# Shaping a nanobody against an immunoglobulin domain-containing protein

The target is an immunoglobulin domain-containing protein from Alosa alosa, possibly a single domain of it.

Target sequence: MFLVLFLMSFGTFHVHSVLSKPEQVTAYEGDTVTLHSRGNTTWTLSRIQWAIFQNDTLIATYQTGDLETDLIWSYKGRLTLNTTTGDLQIKNVTRKDNKSYSVLLMDNNNDQYNHDIQLNVRGETGPRS

Starting nanobody, numbered sequentially along the chain: QVQLQESGGGLVQPGGSLRLSCAASGSTSSNNPAGWYRQVPGKERELVATITRYDDTEFADSARGRFTISRGNAKNTVYLQMNNLKPEDTAVYYCWSFDPGIPFGLTWGQGTQVTVSS

Here is the predicted structure of the unmutated complex.
């Protein structure tokens, strides 16, 4: 419990700082995984941006009608961006894909939404049959 | 609003060298991720070289060992040094830059022609 409840007339805090854990997604090496944008499904998306949070590396974008998914060789040929939902699919994941991903969405009214996802790719666990 | 100015293209003989420059203006930060595409008319663009915020670099197989990508010190300028040029390197070269401090901060330059012949 923070001191947020205490009280405008006595040196109150007007700032609420809520640090939420990013959505956790688990996959195994070789899987195809979908990272969901979690945007408002009533939006008509005009722009979509997926980046690796840790180093600001852009991996997929859709803007002004142009779709780019081959910006980085480590992801080349493995990405599918759904421009209706903003969801990003990554094929043949490896432990090198264990990163935090950020999505930024914009609708036709210039309203923006962002969402963060931690992808956790577990190594080969052997035959599970 | 980021704008990119490319320069350094031209006509060069096989085996020669060129240095392309991509200068960014209006950037909100330094060391923005950047890269170079090239395009031959009628074909899809080919990613040539990239540089991350932390100066990690990657290259197309056709460019590896011949090209380097680097930054200028005090400005958001990215260079592509192209050595031992071959006729198949002939294309329009486009730089791109991503400013993470600007929503949807990916921009492209207008391109610079590189011609390797005779």
């Amino acid at each position: 419990m923070f001191l947020v409840l205490f009280l405008m007339s006595f040196g109150t805090f007007h700032v609420h700082s809520v640090l939420s854990k990013p959505e956790q997604v688990t996959a195994y090496e070789g899987d195809t995984v979908t990272l969901h944008s979690r945007g408002n499904t009533t939006w008509t998306l005009s722009r979509i941006q997926w980046a690796i949070f840790q180093n600001d590396t852009l991996i997929a974008t859709y803007q002004t009608g142009d779709l780019e998914t081959d910006l980085i060789w480590s992801y080349k040929g493995r990405l599918t961006l759904n421009t209706t939902t903003g969801d990003l699919q990554i094929k043949n994941v490896t432990r090198k894909d264990n990163k935090s991903y950020s999505v930024l969405l914009m609708d036709n009214n210039n309203d923006q939404y962002n969402h963060d996802i931690q992808l956790n790719v577990r190594g080969e666990t052997g035959p599970r049959s | 609003q980021v704008q990119l100015q490319e320069s350094g293209g031209g006509l060069v003989q096989p085996g020669g060298s060129l240095r392309l420059s991509c200068a960014a203006s209006g950037s909100t930060s330094s060391n923005n991720p950047a890269g170079w595409y090239r395009q031959v008319p009628g074909k899809e663009r080919e990613l040539v070289a990239t540089i991350t915020r932390y100066d990690d670099t990657e290259f197309a197989d056709s460019a590896r060992g011949r090209f380097t990508i680097s930054r200028g010190n005090a400005k958001n300028t990215v260079y592509l040094q192209m050595n031992n040029l071959k006729p198949e390197d002939t294309a329009v070269y486009y730089c791109w830059s991503f400013d993470p401090g600007i929503p949807f901060g990916l921009t492209w330059g207008q391109g610079t022609q590189v011609t390797v012949s005779s």

Every structure and every verdict on binding here comes from a computed prediction of the interface, not from measurement.

## CDR1, CDR2 and the start of CDR3

The first step, T52D/G101A in the binder, is predicted to stabilize the complex. In CDR2, T52 only grazes target T57, whereas D52 forms a hydrogen bond with target N55, whose amide suits a carboxylate partner. CDR3 position 101 has no lasting contact before or after. The new bond may explain the gain, although framework contacts with target L71 and W73 also appear. Both mutations enter the parent sequence, the best design so far, on which each new step builds.

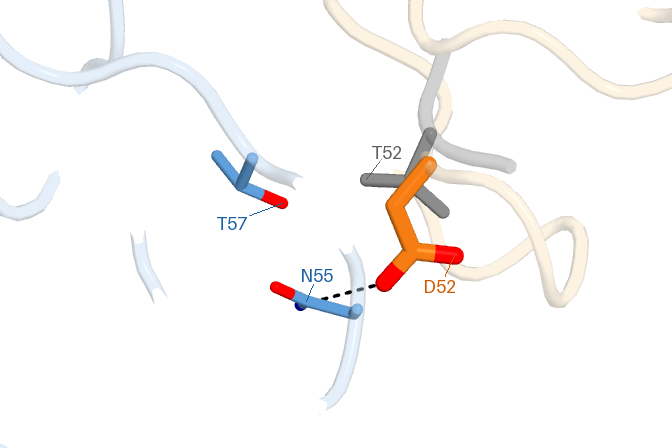
T52D beside target N55 and T57, with the old side chain gray, the new one orange and target residues blue. These views use one predicted model apiece and draw its polar contacts as dashes; the text counts only contacts that most of the models share.

With P33Q/F98Y, the nanobody is predicted to bind better. In CDR1, a marginal proline gives way to a glutamine that lies against target T57 and L58 and hydrogen bonds to the latter's backbone. In CDR3, Y98 keeps the ring's contacts with target Q49 and L58, gives up target D56 and adds a hydrogen bond to target Q49. Each mutation pairs packing with a polar bond, so either could contribute. Both are carried forward.

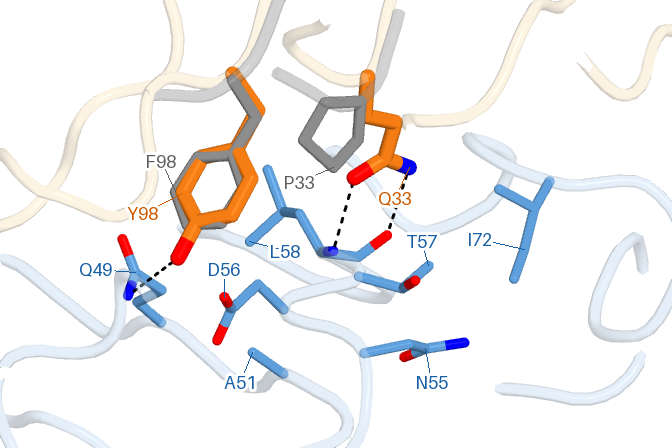
P33Q/F98Y with target Q49, D56, T57 and L58.

## CDR3 against the target's strands

P103I/F104G is predicted to destabilize the complex greatly. Binder F104 nestles against two stretches of target strand, R47 to Q49 and L104 to M106, while its backbone bonds to target Q49. Glycine has no side chain to fill that space, and the bond disappears too. I103 reaches target R47, probably poor compensation for a whole aromatic ring. The parent sequence stays as it is.

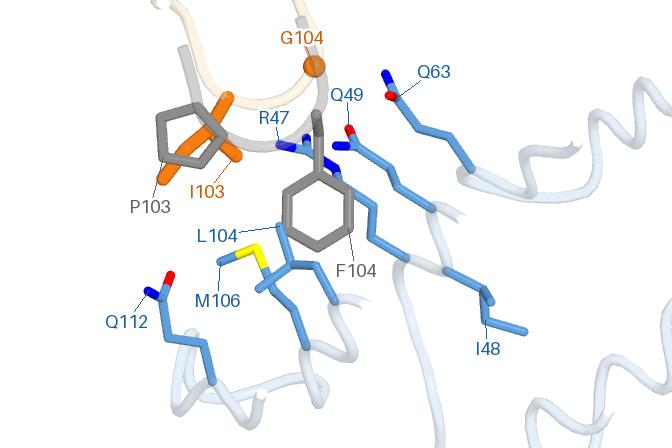
P103I/F104G among target R47, I48, Q49, L104 and M106.

R53K/P100N leaves predicted binding about the same and is not adopted. K53 still touches target D56 but lacks arginine's salt bridge to it and its contact with target N55. Meanwhile N100 gives up proline's contact with target G11 and hydrogen bonds to target D56, as does binder Y54. These polar exchanges may roughly cancel.

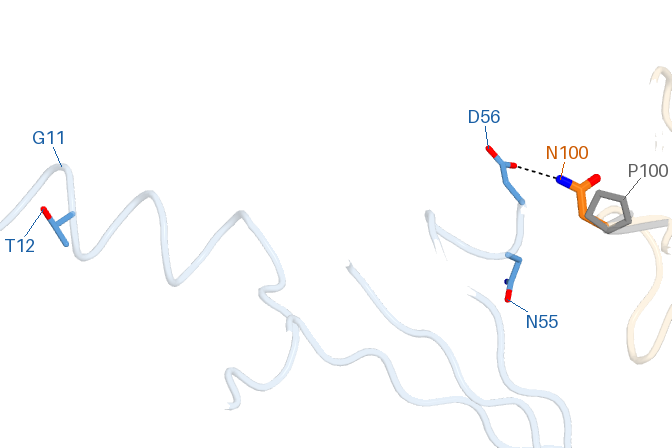
P100N near target G11, N55 and D56.

The Y98K/P103Q variant is predicted to bind far worse and is dropped. K98 still rests on target L58, but the tyrosine's packing and hydrogen bond with target Q49 are gone. Q103 gains contact with target L104 and a hydrogen bond to target Q112. A flexible lysine may be a poor substitute for a flat ring, and removing proline may also loosen the loop.

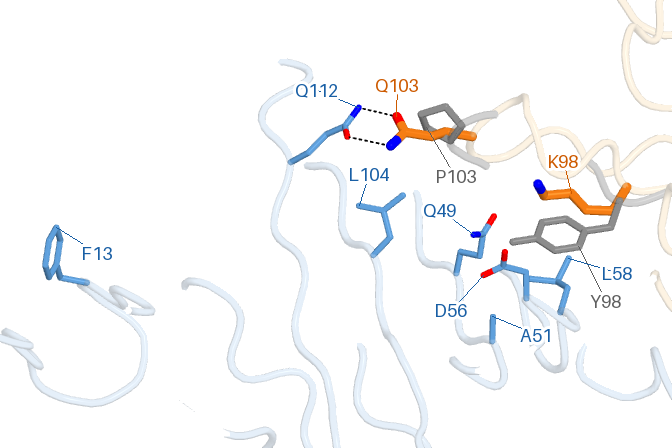
Y98K/P103Q with target Q49, L58, L104 and Q112.

## The target's W73 patch and the CDR3 loop

For E58W/P103Y, the prediction is a much less stable complex, so neither mutation is kept. Binder position 58 leans on target W73 as either glutamate or tryptophan, and Y103 adds packing against target L104. However, binder L47 loses target W73, and binder P100 loses target D56. One reading is that the bulky rings unsettle their neighbors.

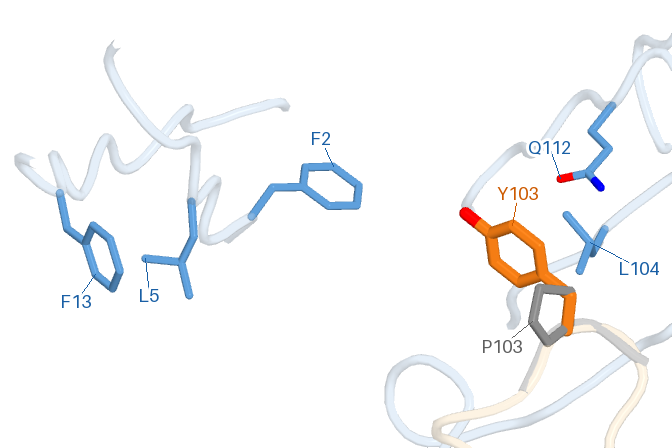
P103Y near target F13, L104 and Q112.

T50E/Y98V is predicted to destabilize the complex severely and is discarded. E50 reaches target I72 and W73, placing a charge beside largely nonpolar side chains. V98 retains target L58 but has neither the reach nor the hydroxyl to engage target Q49. Lysine at this position loses the same partner, which suggests that this contact matters.

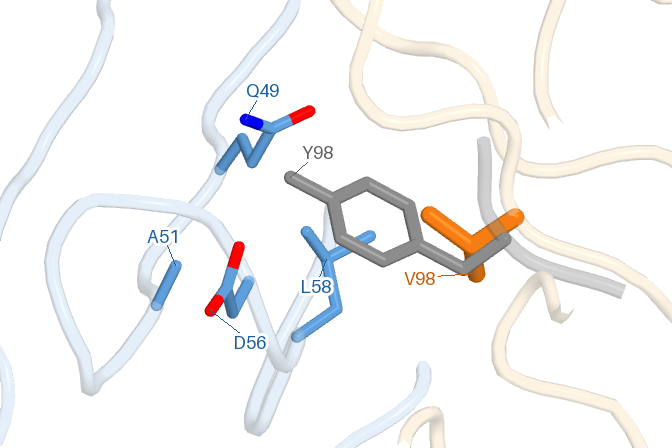
Y98V facing target Q49, A51, D56 and L58.

After P103S/F104S, predicted binding is far worse, and the parent sequence stands. The backbone of S103 bonds to target R47, but S104 merely brushes the surface where phenylalanine sat snugly. As with glycine, a small residue leaves the target's strands uncovered, a likely cost on top of any from losing the proline.

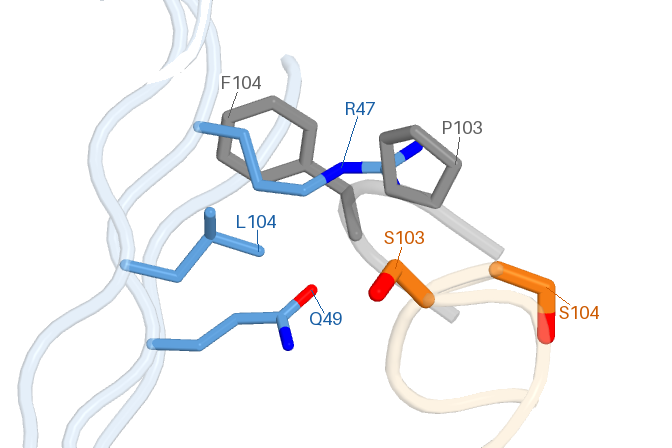
P103S/F104S near target R47, Q49 and L104, with the old binder laid onto the new pose.

## Binder positions 33 and 105 and their surroundings

Q33E/G105E is predicted to bind much worse and is left behind. E33 reproduces the glutamine's contacts with target T57 and L58, and E105, like glycine, only skims target Q49. These contacts do not explain the result. Two added negative charges near target D56 and E68 might be unfavorable, or the loop might need glycine's backbone freedom.

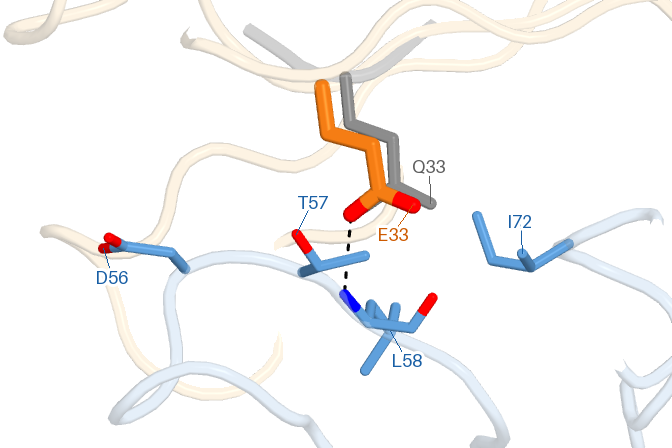
Q33E beside target D56, T57, L58 and I72.

The step T50L/G105R is predicted to destabilize the complex markedly and is not retained. L50 adds nonpolar contact with target I72 and W73, while R105 finds no steady partner. No lost packing accounts for the decline. Since variants with either charge at binder position 105 fare badly, the trouble may lie in having a side chain there at all.

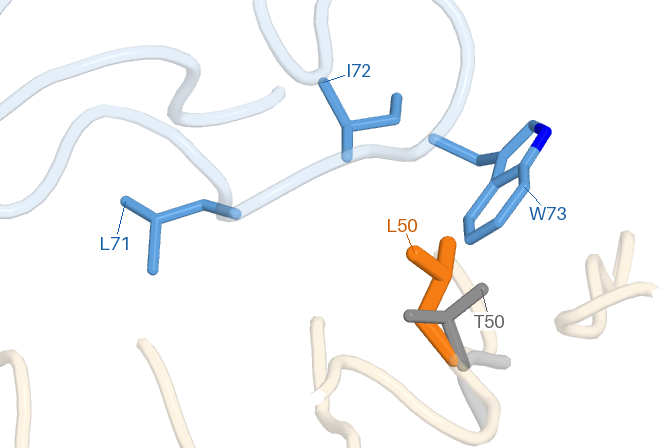
T50L next to target L71, I72 and W73.

P103L/G105L gives a design predicted to bind far worse. Both leucines find partners: L103 meets target L104, and L105 meets target T61, E68 and L71, each adding backbone hydrogen bonding. But the binder shifts on the target, and its F104 loses both target I48 and the backbone bond to target Q49. The new contacts seem to come at the expense of a better arrangement, and the parent sequence is unchanged.

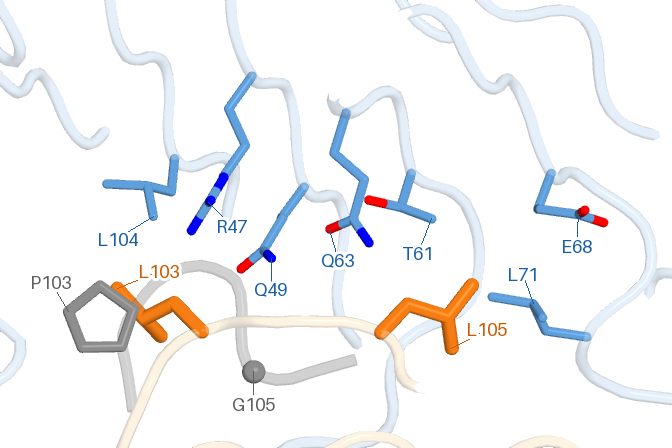
P103L/G105L among target R47, Q49, T61, E68, L71 and L104.

With Q33H/P100N, the complex is predicted to be much less stable, and the pair is rejected. H33 keeps the glutamine's contacts and adds target I72, while N100 again bonds to target D56, so the contacts offer no clear cause. Because P100N is tolerated alongside R53K, suspicion falls on the histidine, though it is not tested alone.

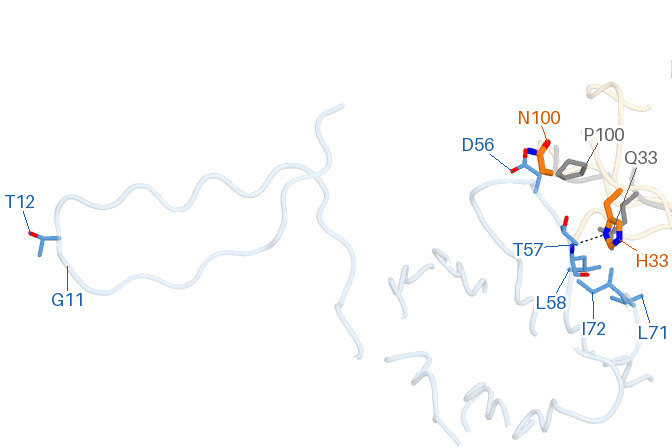
Q33H/P100N with target D56, T57, L58 and I72.

## The far end of CDR3

Y54D/L106F is predicted to stabilize the complex. Binder position 54 goes from a glancing contact with target N55 to no lasting one. F106 preserves leucine's contact with target L58 and its backbone bond to target Q63, and extends across target T61, E68 and L71. The broader ring plausibly covers this partly hydrophobic surface better, although an effect of D54 cannot be excluded. Both mutations join the parent sequence.

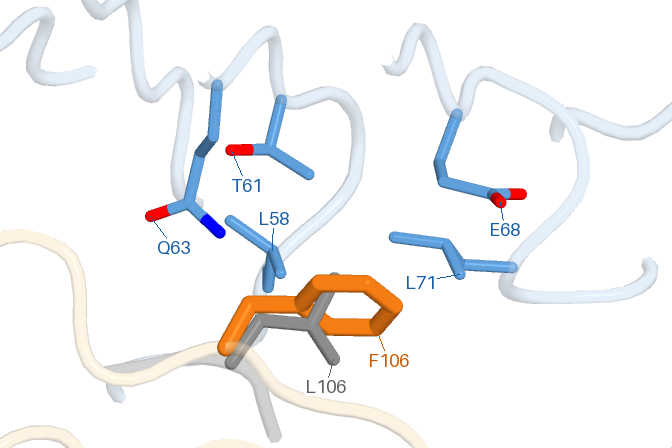
L106F against target L58, T61, Q63, E68 and L71.

Compared with that new parent sequence, P100K/F104L is predicted to bind far worse and is set aside. K100 forms a salt bridge with target D56, but the leucine at binder position 104 leaves the phenylalanine's site and touches only target Q63. Hydrophobic character alone appears insufficient to hold this site.

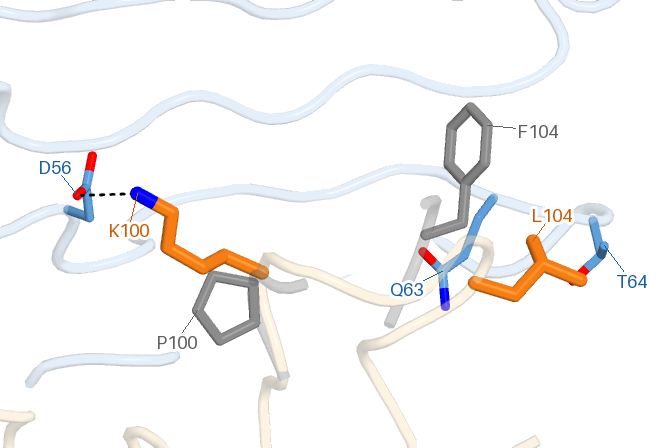
P100K/F104L near target D56, Q63 and T64, with the old binder laid onto the new pose.

P103L/F106K is predicted to destabilize the complex substantially and is not carried forward. L103 trades proline's contact with target G11 for target L104 and Q112. K106 still lies along target L58 and L71 but loses target T61 and E68. The backbone bonds from binder positions 104 and 106 to target Q49 and Q63 both vanish, suggesting a less well seated loop.

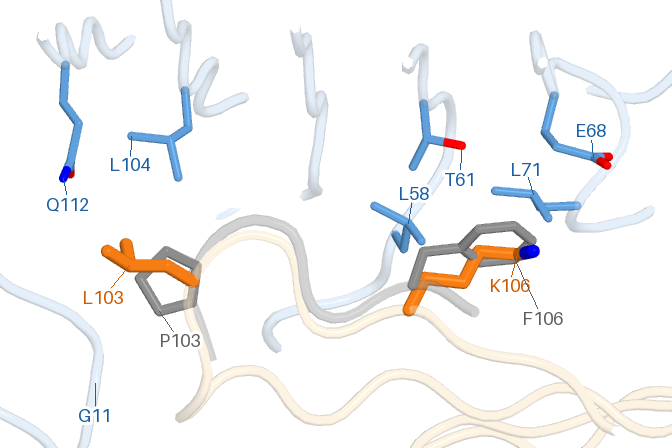
P103L/F106K with target G11, L58, T61, L71, L104 and Q112.

## The edge of CDR2

E58N/F59L makes no appreciable difference to predicted binding, so the parent sequence is retained. N58 rests against target W73 as glutamate does, and binder position 59 stays at the fringe of that tryptophan. This contact apparently does not require a negative charge.

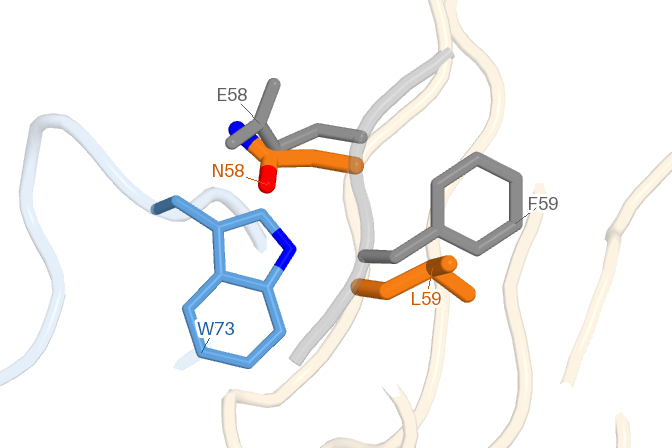
E58N/F59L beside target W73.

## The aromatic positions of CDR3

The Q33H/F104W design is predicted to bind much worse and is discarded. W104 covers the same target residues as phenylalanine and hydrogen bonds to target Q112, but its backbone bond to target Q49 is absent. Binder F106 also loses its bond to target Q63, and H33 loses its hold on target L58. The larger ring may displace the CDR3 backbone, although Q33H has already appeared in a poor variant and could share the blame.

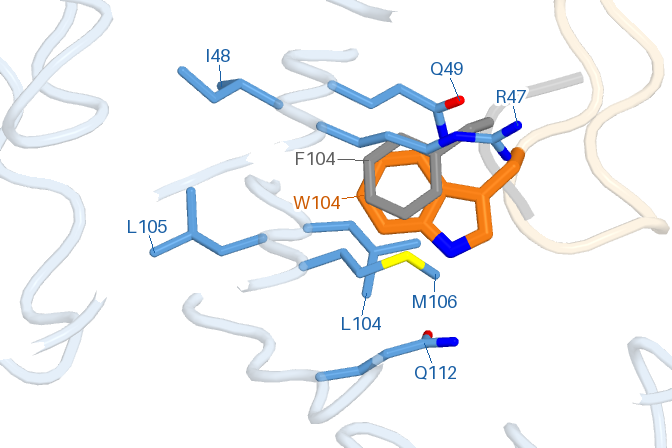
F104W among target R47, I48, Q49, L104, M106 and Q112.

Y98W/F106L is predicted to bind worse and is not kept. W98 maintains a hydrogen bond to target Q49 and spreads onto target A51, D56 and T57. Returning to leucine at binder position 106 keeps the backbone bond but gives up target T61, E68 and L71. That lost packing is a plausible cause, and the tryptophan's own effect remains unresolved.

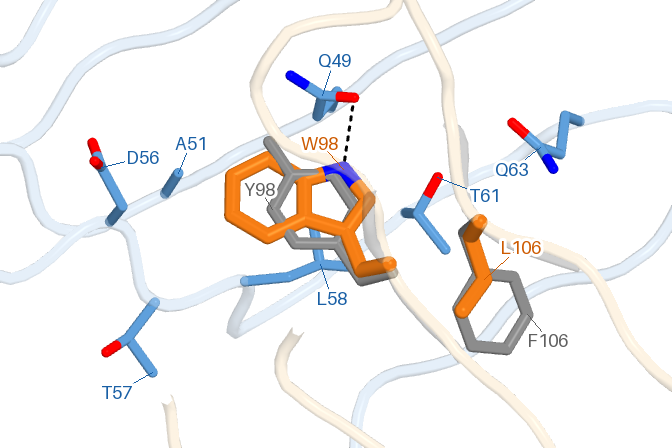
Y98W/F106L with target Q49, A51, D56, L58, T61 and Q63.

## The interface as a whole

The best design carries P33Q/T52D/Y54D/F98Y/G101A/L106F. It is predicted to bind far better than the starting nanobody, and its interface is modelled with confidence.

Final sequence: QVQLQESGGGLVQPGGSLRLSCAASGSTSSNNQAGWYRQVPGKERELVATIDRDDDTEFADSARGRFTISRGNAKNTVYLQMNNLKPEDTAVYYCWSYDPAIPFGFTWGQGTQVTVSS

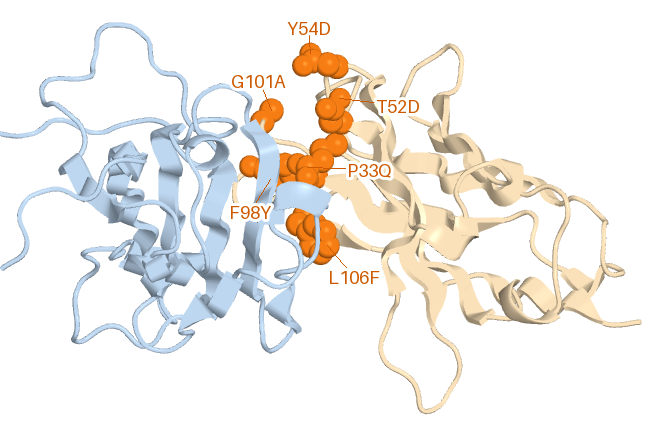
The whole final complex, with the target pale blue, the binder pale orange and side chains that differ from the start as orange spheres.

The predictions favor a CDR3 that lays three aromatic rings on the target's strands. Tyrosine at 98 packs against target L58 and bonds to target Q49. Phenylalanine at 104 fills the site between target R47 to Q49 and L104 to M106, and phenylalanine at 106 spans target L58, T61, E68 and L71. The two phenylalanines also make backbone bonds to target Q49 and Q63. Around this core, the favored design has a neutral glutamine at 33 bonding to the backbone of target L58, framework R45 pairing with target E68, and binder L47, T50, E58 and A60 surrounding target W73.

Because the mutations come in pairs, these preferences remain inferences. The predictions favor keeping binder P103 and G105, probably for loop shape, since every variant that replaces either is predicted to bind far worse. They disfavor any tested replacement of binder F104, lysine or valine at 98, lysine at 106, histidine or glutamate at 33, and glutamate or leucine at 50. Above all, they favor added contacts that leave the CDR3 rings and backbone bonds in place.